# A minibinder against a bacterial DUF1653 domain-containing protein

Target sequence: MQLGIYRHYKGREYLVIGIAKYEENLEDMVIYQALYDDYTLWARKREVFEEQVDIPEAGYSGPRFQFVRPFTPEDLVAHPQALWTAR

Starting binder, 90 residues: GSEELSEEMIKAALEFVKENIELLEEALKIAKKRGNTEAFKLLKEKLEFFELLYEILEAMENGEEYSEEFADSGFYEQFVEFMKFMLLIS

The site on this DUF1653 protein comprised a helix (Pro73, Glu74, Leu76, Val77), flanking loops (notably Pro80 to Arg87) and strands (Ile17 to Ala20, Ile31, Leu41). The binder met it with helices 1, 2 and 4. Below, residues belong to the binder unless marked as the target's. All structures and binding effects here are model predictions, not experimental findings.

## Ala27Pro + Leu43Gln

Ala27 in helix 1 touched target Pro73 and Leu76; Leu43 in helix 2 touched target Leu76, Val77 and Pro80. The candidate ranked far worse than the start and could not be placed reliably. Proline may have distorted the helix, or glutamine may have been too polar.

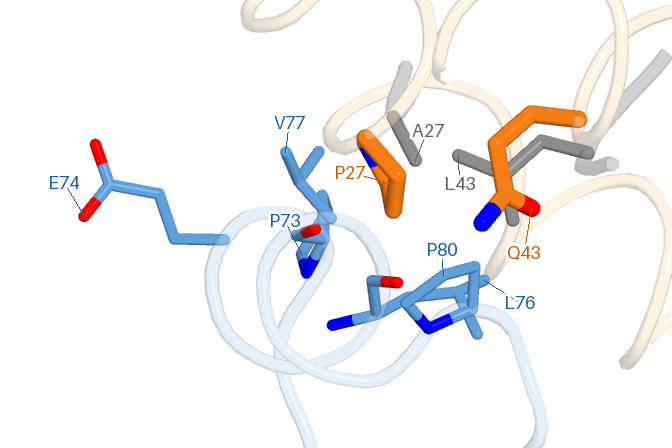
Ala27Pro + Leu43Gln on the earlier pose (old side chains gray, new orange), with target Pro73, Leu76, Val77 and Pro80 in blue. Each close-up shows one of several predicted models, with close polar atoms joined by dashes; some don't hold up in repeat predictions, and the text doesn't count them.

## Leu43His + Phe85Lys

Leu43 was mutated alongside helix 4's Phe85, which lay against target Ile17 and Trp84. This pair greatly underperformed the start in silico. No dependable pose emerged, perhaps because separate hydrophobic patches both received polar side chains.

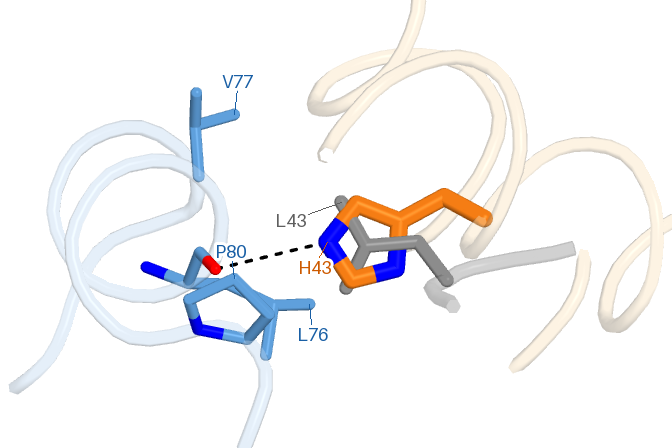
Leu43His beside target Leu76, Val77 and Pro80.

## Ala31Leu + Leu43Ala

Ala31 in helix 1 shared target Val77 with Leu43. With their side chains exchanged, binding was far less likely, by the model, and the pose was uncertain. Hydrophobic bulk apparently could not simply move between helices.

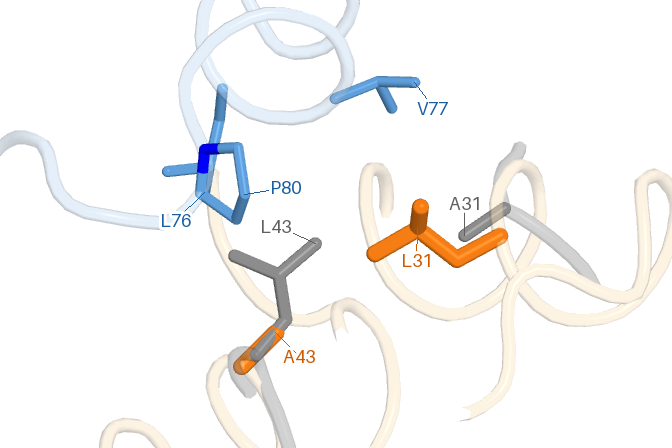
Ala31Leu + Leu43Ala near target Leu76, Val77 and Pro80.

## Leu24Lys + Glu26Arg

In helix 1, Leu24 met target Leu76 and Glu26 met target Pro73. The candidate ranked worse than the start. Both replacements kept these contacts, but Lys46 lost its hydrogen bonds to the target backbone, and Phe49 left target Trp84. Added positive charge may have displaced Lys46.

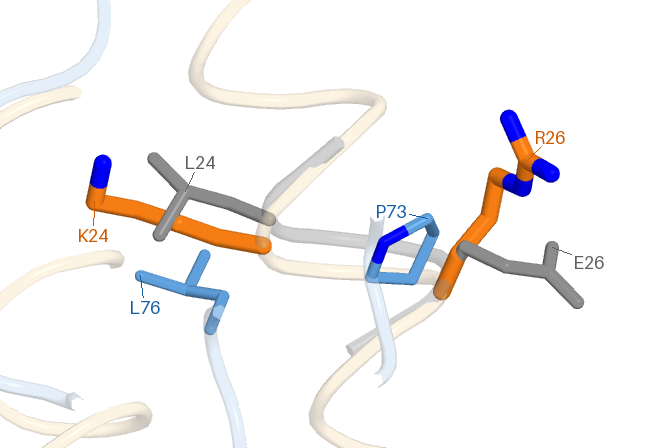
Leu24Lys + Glu26Arg with target Pro73 and Leu76.

## Phe75Thr + Leu87Phe

Neither of these helix 4 residues touched the target consistently. The candidate outperformed the start in silico and became the best design so far.

The replacements also lacked lasting contacts, yet the interface changed. Phe16 reached target Trp84, Phe85 reached target Leu83, and Asn20 hydrogen-bonded to the backbone of target Thr85. Phe49 and Glu81 left target Trp84, and Gln78 left target Ala86. Either mutation may have acted indirectly, by repacking the helices.

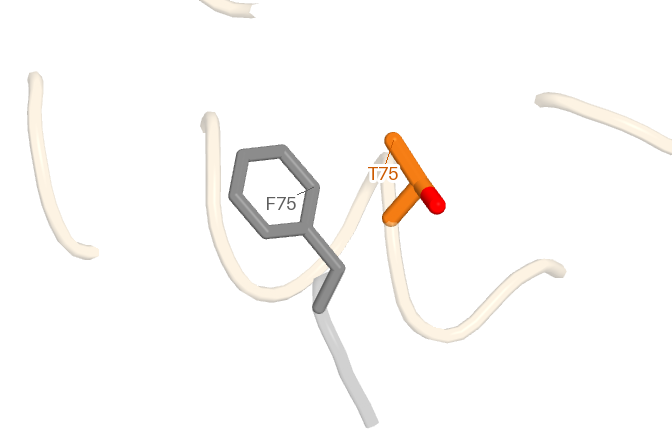
Phe75Thr, with no target residue near enough to draw.

## Leu42Gln + Phe50Tyr

In helix 2, Leu42 rested on target Pro80 and Phe50 on target Trp84. This candidate was expected to be a weaker binder than the best design so far. Those contacts persisted, although Ile89 lost target Ile17. More polar side chains plausibly suited these rings less well.

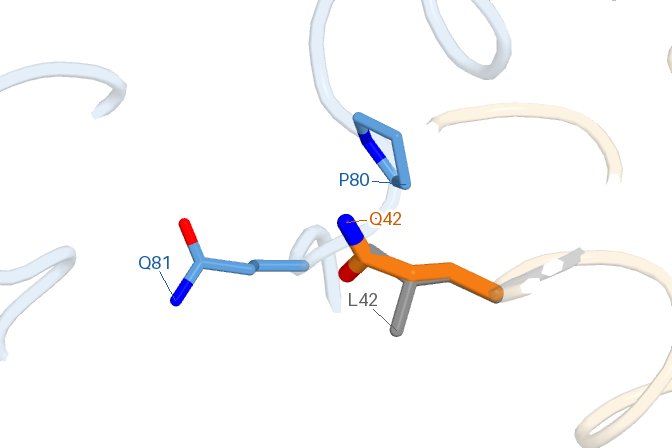
Leu42Gln beside target Pro80 and Gln81.

## Leu24Ile + Leu43Val

Both leucines touched target Leu76, and Leu43 also reached target Val77 and Pro80. The candidate ranked better, so these mutations joined Phe75Thr + Leu87Phe in the best design so far.

Ile24 kept its contact, and Val43 gave up only target Val77. Leu23 gained target Phe71, and Lys46 gained target Leu76. The β-branched, still hydrophobic side chains may have let their neighbours settle closer, though neither was tested alone.

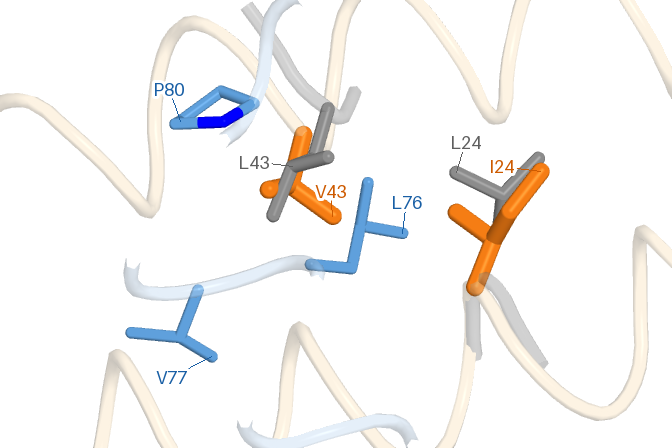
Leu24Ile + Leu43Val with target Leu76, Val77 and Pro80.

## Arg34Lys + Glu77Gln

Arg34 in helix 1, originally salt-bridged to target Glu74, now only grazed target Glu74 and Val77; Glu77 in helix 4 had no regular partner. The candidate ranked far worse.

Neither replacement engaged the target steadily. Phe85 traded target Ile17 and Trp84 for target Ala20, which Leu88 lost, while Phe79 reached target Trp84. The mutated residues' own contacts did not explain this rearrangement.

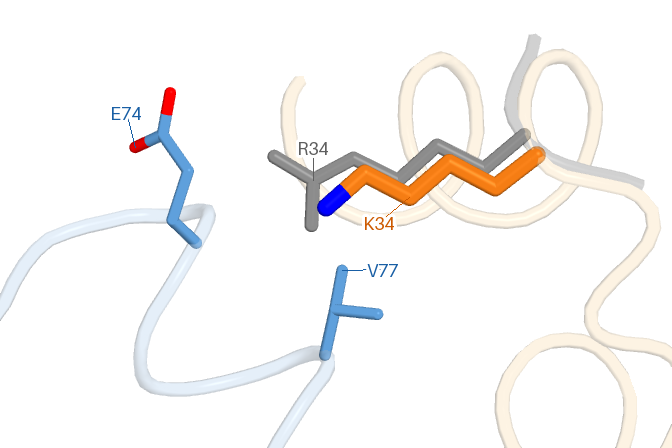
Arg34Lys near target Glu74 and Val77.

## Phe50Tyr + Glu65Asp

Phe50 adjoined target Trp84, whereas Glu65, in a loop, had no stable contact. By the model, binding became less likely. Tyr50 retained its partner, but Ile89 lost target Ile17 and Ile31. This second setback with tyrosine suggested, without proving, that its hydroxyl fitted poorly.

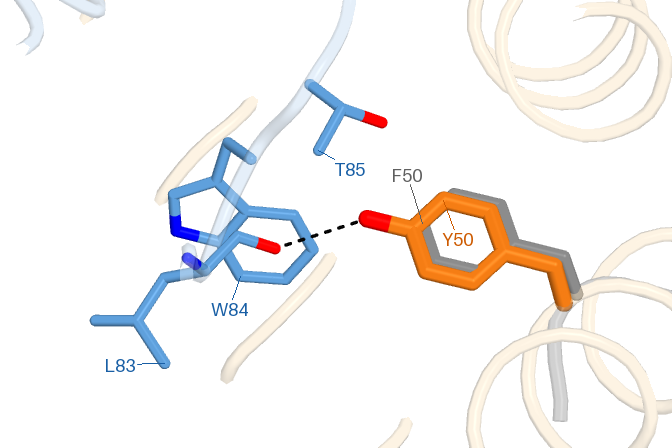
Phe50Tyr beside target Leu83, Trp84 and Thr85.

## Ile30Met + Lys46Arg

Ile30 in helix 1 covered target Pro73, Glu74 and Val77. Lys46 in helix 2 touched target Leu76 and hydrogen-bonded to the backbone of target Pro80 and Ala82. The pair underperformed in silico.

Arg46 added contact with target Thr85 and a hydrogen bond to the backbone of target Leu83, but Met30 lost target Glu74 and Val43 lost target Pro80. Poorer packing may have outweighed the additions.

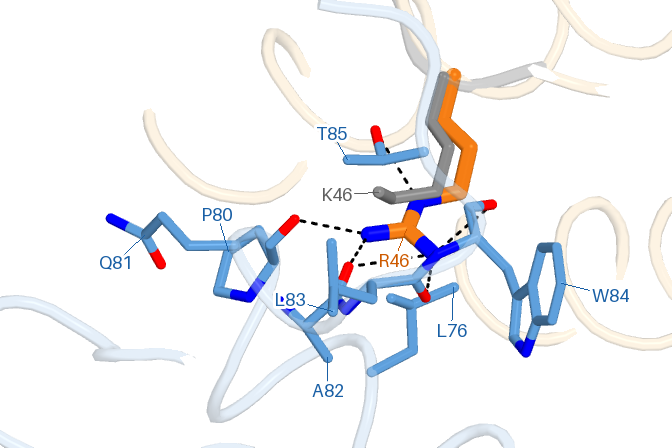
Lys46Arg with target Leu76 and Pro80 through Thr85.

## Glu19Lys + Ala31Phe

In helix 1, Glu19 brushed target Arg87 and Ala31 sat against target Val77. The model made this candidate far less likely to bind and found no convincing pose. Phenylalanine probably crowded the target helix, and lysine may have repelled the arginine.

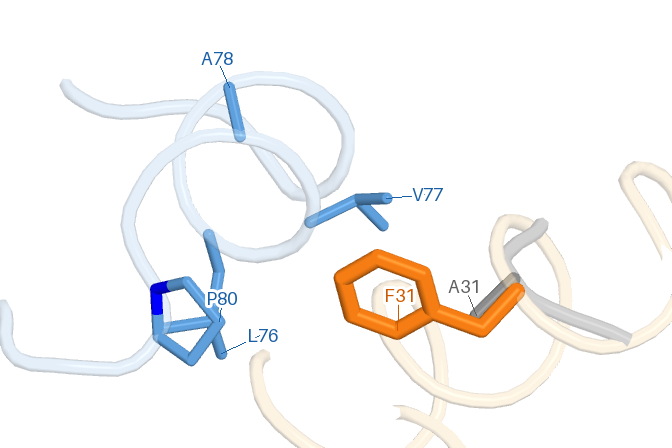
Ala31Phe on the earlier pose, near target Leu76, Val77, Ala78 and Pro80.

## Phe16Ser + Ala39Met

Phe16 in helix 1 contacted target Trp84 and Ala86; Ala39 in helix 2 contacted target Val77. A much weaker binder was predicted.

Ser16 merely skimmed target Ala86, and Met39 met target Pro80 instead. Asn20 gained a hydrogen bond to the backbone of target Ala86, but Val43 lost target Leu76, and Phe82 and Phe85 lost target Trp84. Removing one ring may have loosened the aromatic cluster, or methionine may have wedged the surfaces apart.

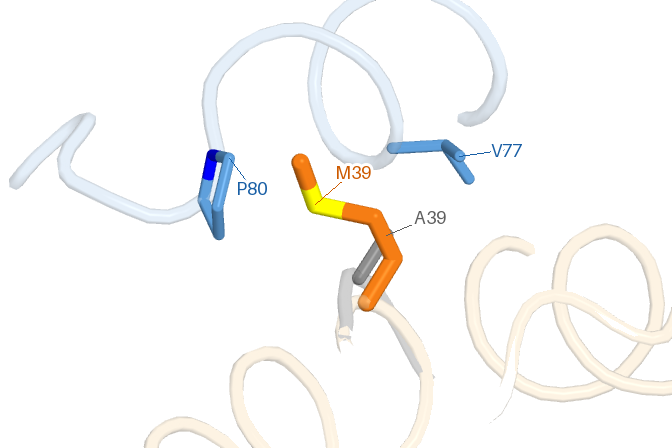
Ala39Met beside target Val77 and Pro80.

## Phe16Met + Ile24Val

Phe16 bordered target Trp84 and Ala86, and Ile24 bordered target Leu76. The candidate ranked worse. Val24 held its contact, but Met16 made no lasting one and Leu23 lost target Phe71. A flexible chain seemed a poor substitute for the ring.

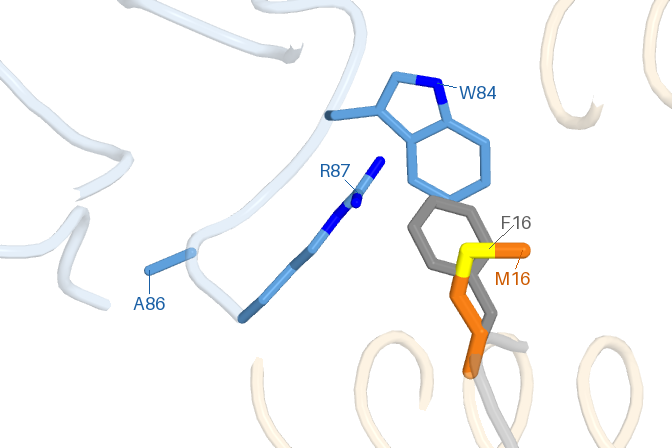
Phe16Met near target Trp84, Ala86 and Arg87.

## Ile30Lys + Ala31Ser

Both original residues touched target Val77, with Ile30 also spanning target Pro73 and Glu74. In silico, the candidate underperformed. Lys30 kept only target Pro73, and Ser31 scarcely reached target Val77, suggesting that this patch preferred nonpolar cover.

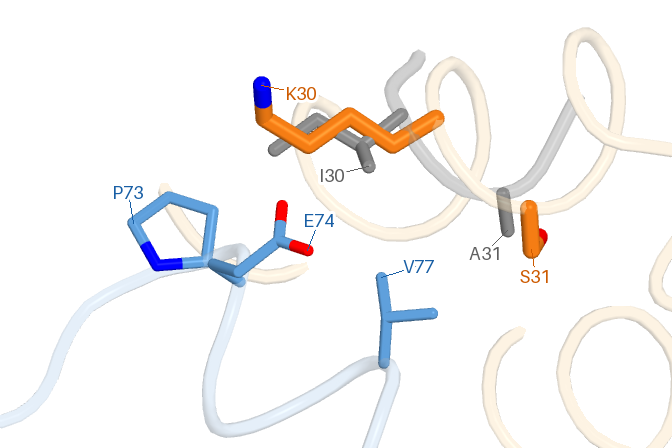
Ile30Lys + Ala31Ser with target Pro73, Glu74 and Val77.

## Glu19Leu + Leu88Asn

Glu19 lightly touched target Arg87, and Leu88 in helix 4 rested on target Ala20. Binding was expected to be weaker.

Leu19 settled against target Arg87, while Asn88 moved to target Lys21 and hydrogen-bonded to its backbone. Leu23, Phe85 and Ile89 lost target Thr72, Ile17 and Ile31, respectively. The new bond apparently did not repay the lost packing.

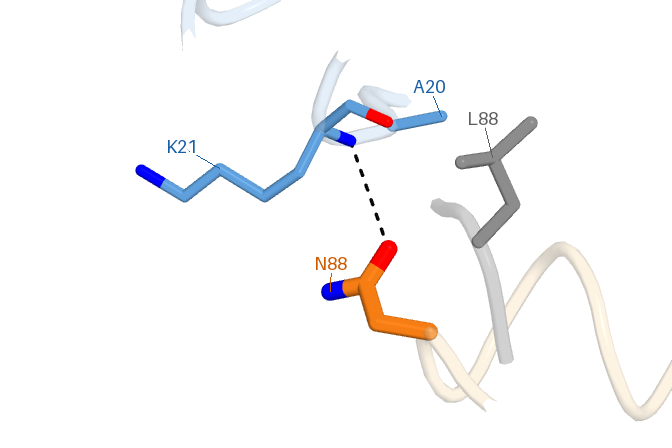
Leu88Asn near target Ala20 and Lys21, with the old binder laid onto the new pose.

## Glu26Trp + Lys46Leu

Glu26 touched target Pro73, while Lys46 lay against target Leu76 and bonded to the target loop's backbone. The candidate ranked far worse.

Both replacements kept the packing contacts, but leucine's side chain could not form the hydrogen bonds. The binder shifted: Phe82 and Met86 reached target Leu41 and Ile31, while Phe16, Leu23 and Val43 lost target Trp84, Thr72 and Leu76, respectively. The missing bonds or tryptophan's bulk could have been responsible.

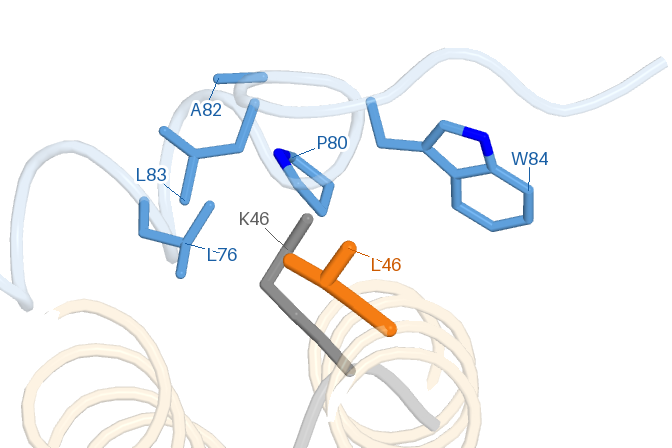
Lys46Leu with target Leu76, Pro80, Ala82, Leu83 and Trp84.

## The resulting design

The best design overall carried Leu24Ile + Leu43Val + Phe75Thr + Leu87Phe. It ranked far better than the start, with a confidently predicted interface.

Final sequence: GSEELSEEMIKAALEFVKENIELIEEALKIAKKRGNTEAFKLVKEKLEFFELLYEILEAMENGEEYSEEFADSGTYEQFVEFMKFMFLIS

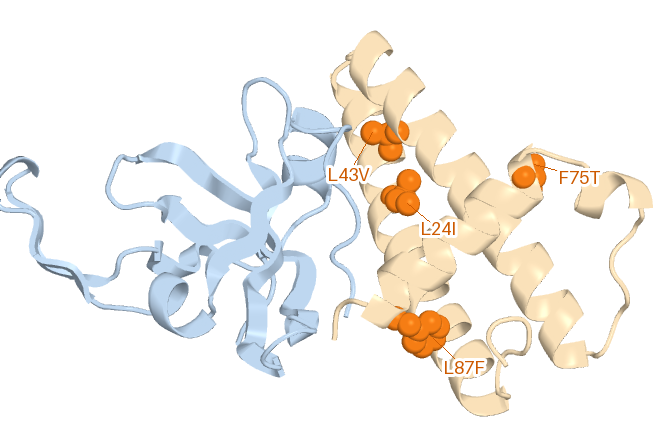
The final complex, target pale blue and binder pale orange, with mutated side chains as orange spheres.

## What the target wants from a binder

Because mutations came in pairs, preferences at single positions remain inferences. Against the target helix, the predictions favored closely fitted hydrophobic residues: isoleucine at 24 and 30, valine at 43, and small alanines at 27, 31 and 39.

Along the target loop, they favored Leu42 against target Pro80, Lys46 donating hydrogen bonds to the backbone, and the rings of Phe16, Phe50, Phe82 and Phe85 around target Trp84. Nonpolar Leu88 and Ile89 covered the target strands, where Ser90 hydrogen-bonded to the backbone of target Ile19. The Thr75 and Phe87 pair seemed to help indirectly.

The predictions argued against bulk at the alanine positions, proline within helix 1, polar replacements at hydrophobic contacts, and giving up Phe16 or Lys46. They did not reward extra hydrogen bonds gained at the expense of packing.